# Mutating a nanobody against a nuclear transport factor 2 family protein

The nanobody covers two helices and the neighbouring strands of a nuclear transport factor 2 family protein from Cryobacterium, a surface that mixes hydrophobic and charged side chains. All structures and binding effects here are model predictions, and experiments might show something different.

Target: MPTNFDIARAYWDAEITRDLDAIMAFYRDDATFVAPGWNLQGHDAIRGFYANASDLYPGLEVAIVHETTSGAESAFEWQSVLITSAGIRYPLRGINCMTVIGGKFAAVRSFYDTAELTSA

Starting nanobody: QVQLVETGGGLVQPGGSLRLSCAASGFDFSISNMGWARQVPGKGLEWVSYINLLGVANYQDSVKGRFTISRDNAKSTVYLQMNSLKPEDTAVYYCATRTVLTGRLGVSTSWGQGTQVTVSS

Modelled complex:
Amino acid sequence: MPTNFDIARAYWDAEITRDLDAIMAFYRDDATFVAPGWNLQGHDAIRGFYANASDLYPGLEVAIVHETTSGAESAFEWQSVLITSAGIRYPLRGINCMTVIGGKFAAVRSFYDTAELTSA
Amino acid sequence: QVQLVETGGGLVQPGGSLRLSCAASGFDFSISNMGWARQVPGKGLEWVSYINLLGVANYQDSVKGRFTISRDNAKSTVYLQMNSLKPEDTAVYYCATRTVLTGRLGVSTSWGQGTQVTVSS
Repeated sequence: MPTNFDIARAYWDAEITRDLDAIMAFYRDDATFVAPGWNLQGHDAIRGFYANASDLYPGLEVAIVHETTSGAESAFEWQSVLITSAGIRYPLRGINCMTVIGGKFAAVRSFYDTAELTSA
Repeated sequence: QVQLVETGGGLVQPGGSLRLSCAASGFDFSISNMGWARQVPGKGLEWVSYINLLGVANYQDSVKGRFTISRDNAKSTVYLQMNSLKPEDTAVYYCATRTVLTGRLGVSTSWGQGTQVTVSS
């Protein structure tokens, strides 16, 4: 059985490709997703988050920094760079809290500071 | 040490079929995302297909419905079944695995040596 870390790492491998089908393969059909400005239920809504991210930032770099896991629940600290079509780089860091059931995300709660992407 | 060894390439007529195999060693295959890329003559390297650790497959549009990627974790082997082959499928086909790094930005990508597929009448 893959660990929650194995699943998260493979998910981030998929996210950096911006291939929406590859990304969504890691989500359960009834998954929930919460992030700053987003509160989503189900595959279609969550796909919309990734489609929007891909439109704004077609480039993505990620590093997994730290993991804390208890059973099906994990928190992953990450660092990333969001990259626009013009090549402008926006560093971002945050934490994803994930519930992994049957090798897929049942719930994702993402925490990051949006001021790093926009002026306050 | 990661090793990826492709076999199954060859010369085939348009409309024919080939099955590529990639034997993997030196890493935990069962938790790895695996893929096939190709180097088309006169063009750059392009991804063809990808299969994640859960067995979910994705394909570039030009091969959808004709190519099938699969994996056998017990044999540490990934396959590419190529049907209805066209001259534009002529390329060196590479097996690959890619992993997001920990502690630093970036990915680590490992490639096989490649196997030649030639589709010609």

Numbering runs sequentially along each chain, without an antibody numbering scheme. The nanobody's CDR1 and CDR2 loops lie mainly against the helices, while CDR3 bridges the first helix and a strand. Each trial mutates the best nanobody so far, called the reference, and is compared with it.

## Trial 1: N52L, L54E, G103I

This variant scores far below the reference. In the starting CDR2, Asn52 rests on target Phe26, and Leu54 on target Gly103 and Lys104. In CDR3, the nanobody's own Gly103 forms a backbone hydrogen bond with target Ile64. The model cannot place the variant reliably, so the effects of the new charge and added bulk remain unresolved.

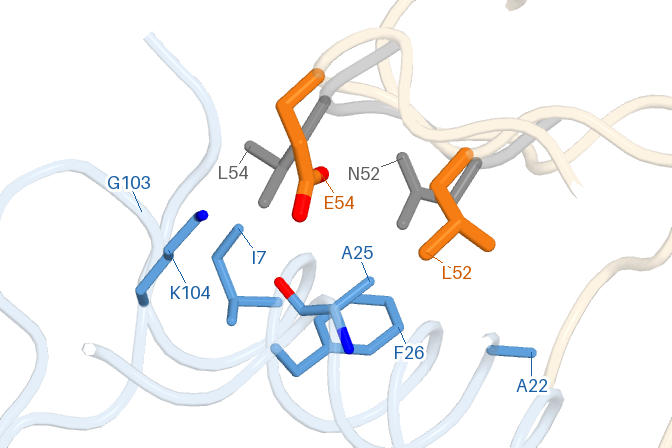
L54E and N52L laid onto the reference pose near target Phe26, Gly103 and Lys104, with old side chains gray, new ones orange and the target blue. Each close-up shows one of several predicted models, with close polar atoms joined by dashes; a bond that most other predictions lack is treated as absent in the text.

## Trial 2: I31R, N33R, T99Y

The predicted effect is strongly negative. In CDR1, Ile31 touches target Pro2 and Asp6, and Asn33 hydrogen bonds to the backbone of target Ala10. CDR3's Thr99 meets target Arg9. No dependable pose emerges, perhaps because three larger side chains crowd this helix.

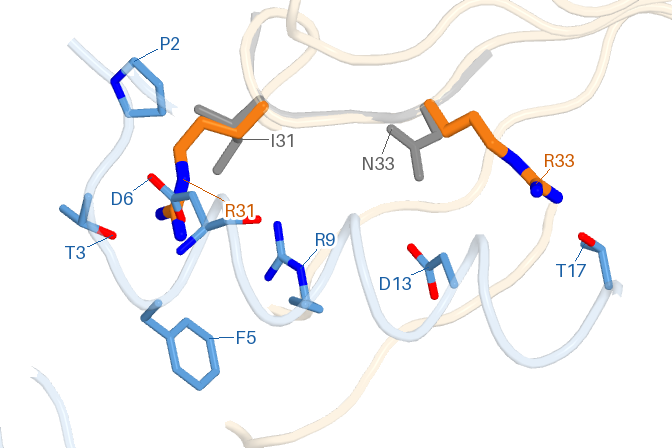
I31R and N33R overlaid on the reference pose beside target Asp6, Arg9 and Asp13.

## Trial 3: L54P, L101I, L105P

By the model, this nanobody is much less likely to bind. In the reference, Leu101 bonds to target Ile64 through its backbone, and Leu105 lies across target Glu61, Val62, Ala63 and Ser80. The variant's placement is uncertain. Proline restricts the backbone and lacks an amide hydrogen, so either new proline could distort its loop.

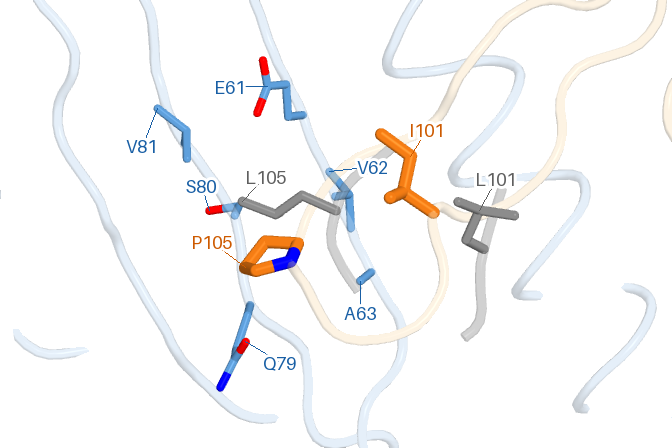
L105P and L101I near target Glu61, Val62, Ala63 and Ser80.

## Trial 4: L53F, L54A, T102P

These mutations are expected to reduce affinity sharply. CDR2's Leu53 nestles among target Pro2, Asp6, Ile7, Ala10 and Phe26, while CDR3's Thr102 touches target Phe5. The variant has no credible pose. A ring may be too large at 53, although the shortened 54 or the proline could also be responsible.

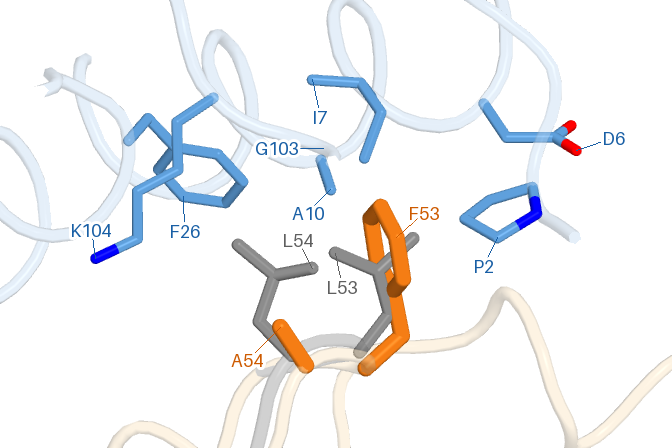
L53F and L54A superimposed on the reference pose near target Ile7, Ala10 and Phe26.

## Trial 5: V100Q, T102M, L105F

Binding is predicted to diminish greatly. CDR3's Val100 sits against target Trp12 and Asp13, with a backbone hydrogen bond to the latter. Glutamine brings a polar amide to this partly hydrophobic spot while positions 102 and 105 grow. Without a trustworthy pose, these effects cannot be separated.

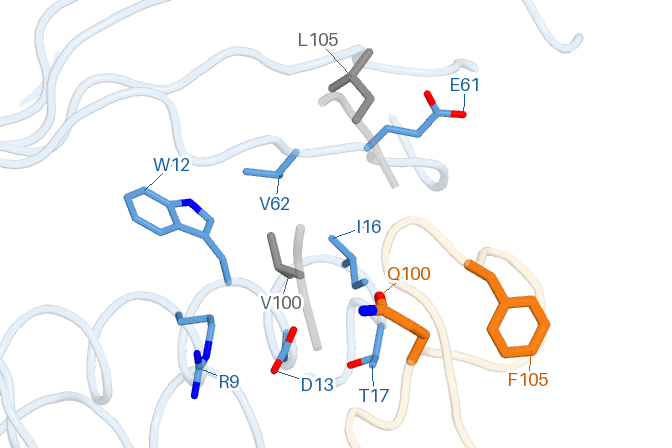
V100Q and L105F laid onto the reference pose near target Trp12, Asp13 and Val62.

## Trial 6: I31K, L54D, G106N

The result scores well below the reference. Charges replace the hydrophobic contacts of Ile31 and Leu54, and CDR3's Gly106, which only grazes target Val62, gains a side chain. Lysine might seem suited to target Asp6, and aspartate to target Lys104, but the model finds no convincing arrangement to support either pairing.

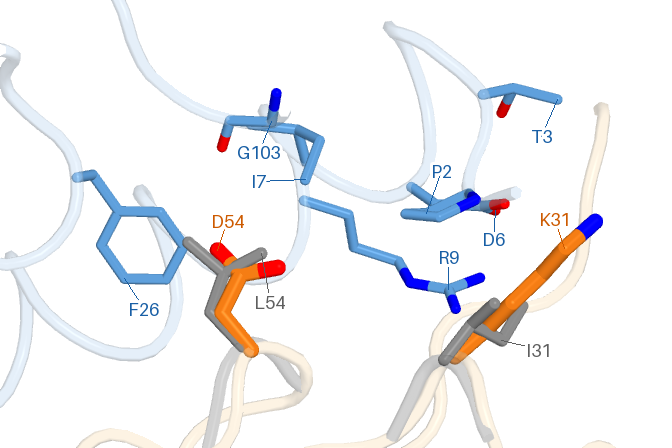
L54D and I31K overlaid on the reference pose near target Asp6, Phe26 and Gly103.

## Trial 7: L54I, T99A, L105Y

Here the predicted effect is heavily negative. Position 54 keeps its size but branches closer to the backbone, 99 shrinks beside target Arg9, and 105 gains a ring over the target strands. Shape may matter as much as hydrophobicity, though the variant's position is too uncertain to tell.

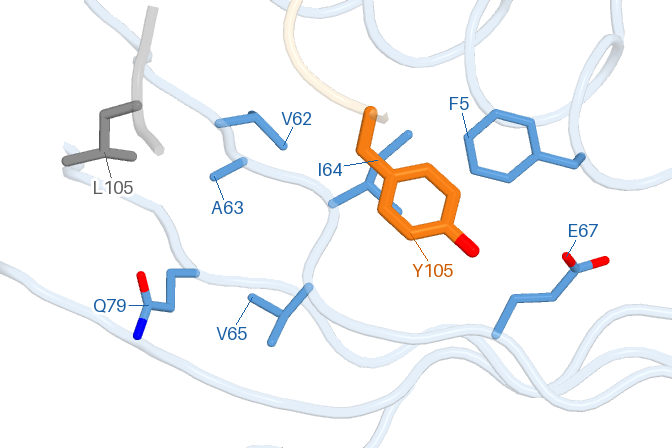
L105Y superimposed on the reference pose near target Val62, Ala63 and Gln79.

## Trial 8: T99S, V100I, T102I

This combination is expected to enhance affinity and becomes the reference. Ser99 hydrogen bonds to target Arg9, which threonine merely touched. Ile100 keeps valine's contacts, adds a backbone hydrogen bond to Arg9, and packs against Arg9 and target Ile64. Ile102 reaches beyond target Phe5 to the same pair.

The extra hydrocarbon plausibly fills space between helix and strand, though no mutation can be credited alone. Meanwhile, Leu101 loses its backbone bond, and Leu105 shifts from target Ala63 to Gln79.

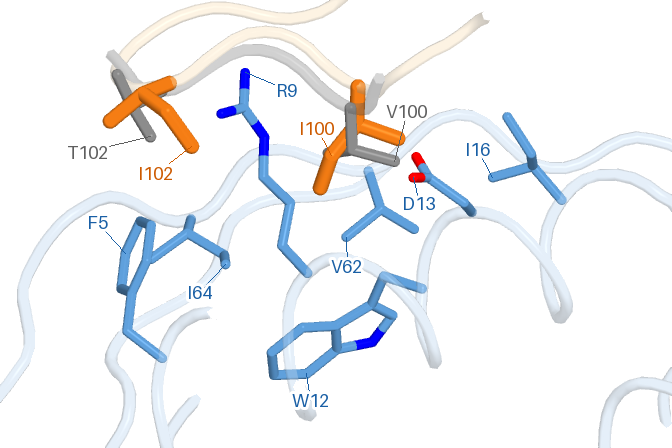
V100I and T102I among target Phe5, Arg9, Trp12 and Ile64.

## Trial 9: S99T, L101E, I102T

The variant scores below the new reference, which is retained. Thr99 hydrogen bonds to target Asp13 in place of Arg9, and Glu101, like leucine, makes little contact. Thr102 only brushes target Phe5, Arg9 and Ile64, and nanobody Ile100 also loses Ile64. Looser hydrophobic packing is a likely explanation.

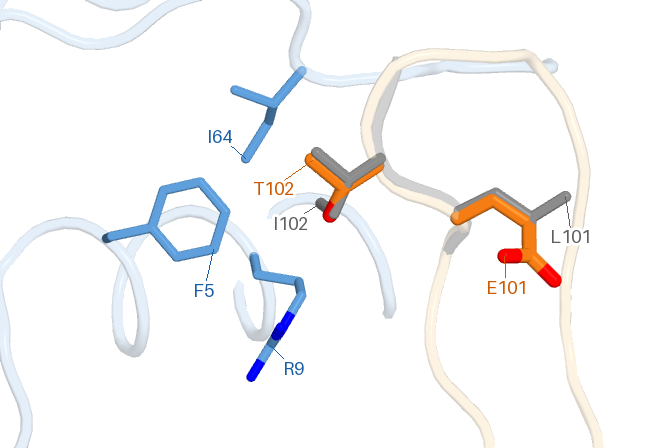
I102T and L101E beside target Phe5, Arg9 and Ile64.

## Trial 10: N58T, S99R, L105Q

These changes are predicted to diminish binding. CDR2's Thr58 touches target Asp21 and Ala22 but lacks asparagine's hydrogen bond to target Asp19. Arg99 replaces a hydrogen bond to target Arg9 with a nearby like charge, which is probably repulsive. Gln105 keeps target Glu61 and Val62 but releases Gln79 and Ser80. A new salt bridge from nanobody Lys64 to target Asp21 apparently cannot compensate.

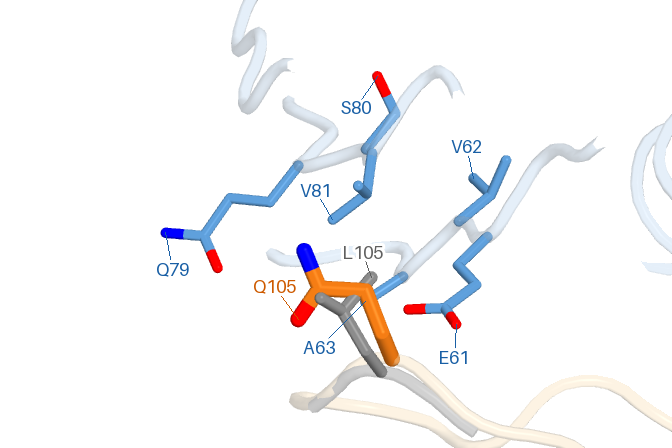
L105Q beside target Glu61, Val62, Gln79 and Ser80.

## Trial 11: N58F, R104S, T109I

The model rates this nanobody more likely to bind, making it the reference. Phe58 gives up the hydrogen bond to target Asp19 and lies against target Asp21 and Ala22, where a ring may cover the helix well. In CDR3, position 104 stays peripheral and 109 has no lasting target contact, but either could influence loop shape. Nanobody Arg98 gains a hydrogen bond to the backbone of target Asp13, while Ile102 loses target Ile64.

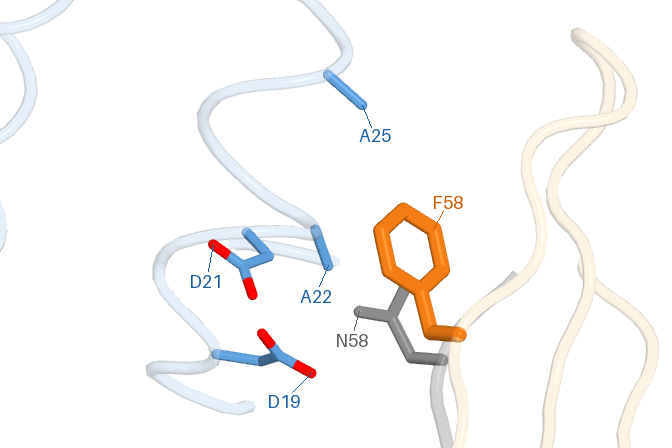
N58F beside target Asp19, Asp21 and Ala22.

## Trial 12: L53Y, R98I, L101D

A large reduction in affinity is expected. Tyrosine enlarges position 53 among target Ile7, Ala10 and Phe26, isoleucine removes the arginine that bonds to target Asp13, and aspartate adds charge at the lightly engaged position 101. No reliable pose results. As in trial 4, a ring at 53 may fit poorly.

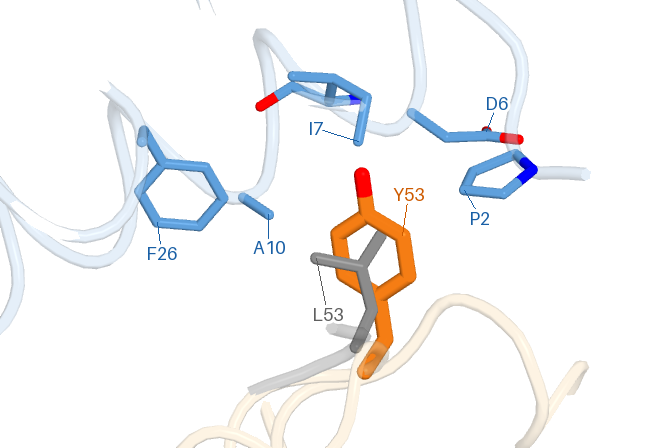
L53Y laid onto the reference pose among target Ile7, Ala10 and Phe26.

## Trial 13: Y50F, I100V, G103Y

This design scores far below the reference. CDR2's Phe50 still touches target Ala22 but lacks the hydroxyl for a hydrogen bond to target Asp19. Val100 loses packing against target Arg9, Ile16 and Ile64, along with the backbone bond to Asp13. These losses seem to outweigh new contacts from Tyr103 to target Val65 and a salt bridge from Arg98 to target Asp13. Tyr103 preserves the backbone bond to target Ile64.

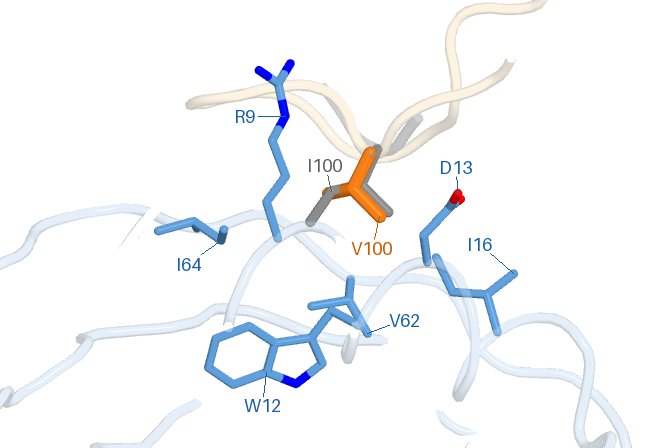
I100V near target Arg9, Trp12, Ile16 and Ile64.

## Trial 14: V56T, L101P, V107S

The predicted effect is negative. Thr56 sits more firmly on target Ala25, and Pro101 meets target Ala63 and restores a backbone bond to Ile64. Nanobody Asn33 also regains its bond to target Ala10. However, Ser107 loses valine's faint contact with target Ile16, Leu54 leaves target Phe26, and Arg98 loses its hydrogen bond. This mixed picture does not clearly explain the outcome.

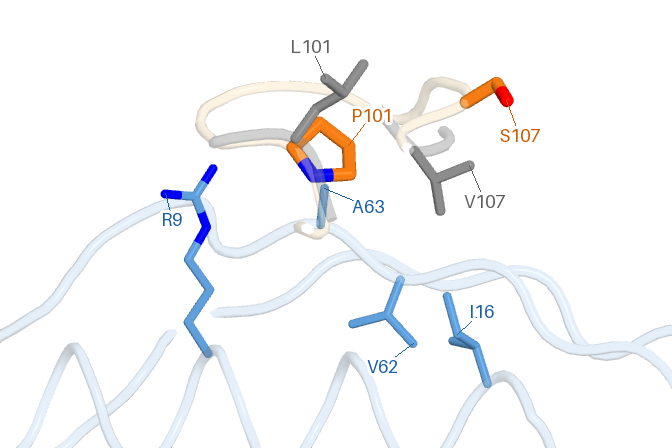
L101P and V107S near target Arg9, Ile16 and Ala63.

## Trial 15: L54I, F58Y, S104T

Predicted binding diminishes steeply. Whereas Leu54 packs against target Phe26, Gly103 and Lys104, Ile54 only skims target Ile7 and Ala25. Tyr58 leaves target Asp21 and Ala22 and scarcely reaches Asp19, while Thr104 remains peripheral. Altered branching and an added hydroxyl may together unseat CDR2.

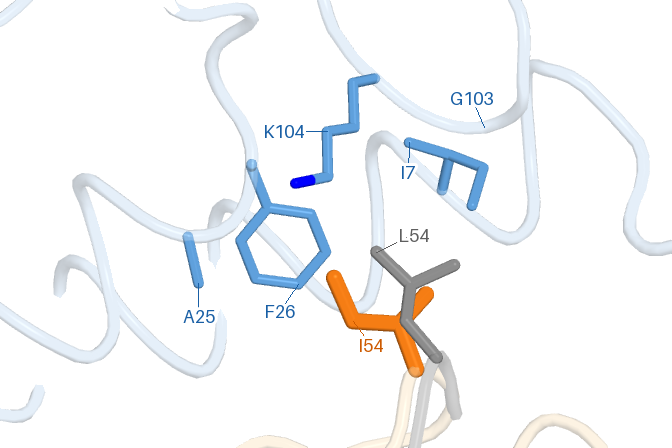
L54I near target Ile7, Phe26, Gly103 and Lys104.

## The resulting nanobody

The best design comes from trial 11 and carries N58F, T99S, V100I, T102I, R104S and T109I. It scores far above the starting nanobody, and the model is confident of its interface.

Final nanobody: QVQLVETGGGLVQPGGSLRLSCAASGFDFSISNMGWARQVPGKGLEWVSYINLLGVAFYQDSVKGRFTISRDNAKSTVYLQMNSLKPEDTAVYYCATRSILIGSLGVSISWGQGTQVTVSS

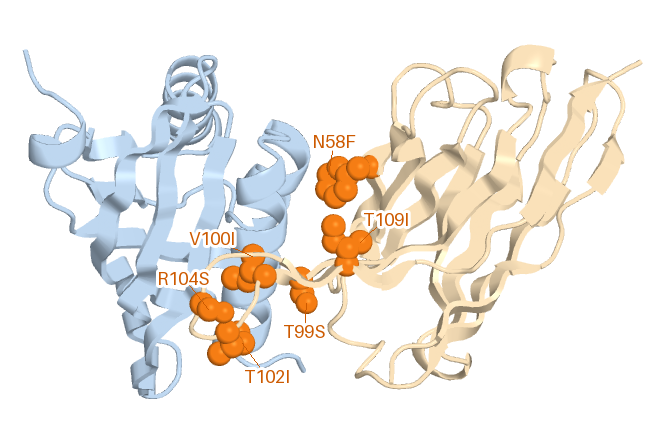
The whole final complex, with the target pale blue, the nanobody pale orange and side chains that differ from the start as orange spheres.

## What this target wants from a binder

The predictions favor closely fitting hydrophobic side chains, although every preference is inferred from combined mutations. In CDR3, isoleucine suits position 100, between target Trp12, Ile16 and Ile64, and position 102, against target Phe5 and Arg9. Leu105 covers the strands. Ile31, Leu53, Leu54 and Phe58 extend the packing across the helical face.

The favored polar contacts join nanobody Tyr50 to target Asp19, Arg98 to the backbone of target Asp13, and the backbone at 100 and 103 to target Arg9, Asp13 and Ile64. A small serine appears to suit position 99.

The predictions argue against rings at 53 or 105, charges at 31, arginine at 99 beside target Arg9, and smaller residues at 100 or 102. Leu54 looks especially worth keeping, since every variant that replaces it, even with isoleucine, scores far below its reference.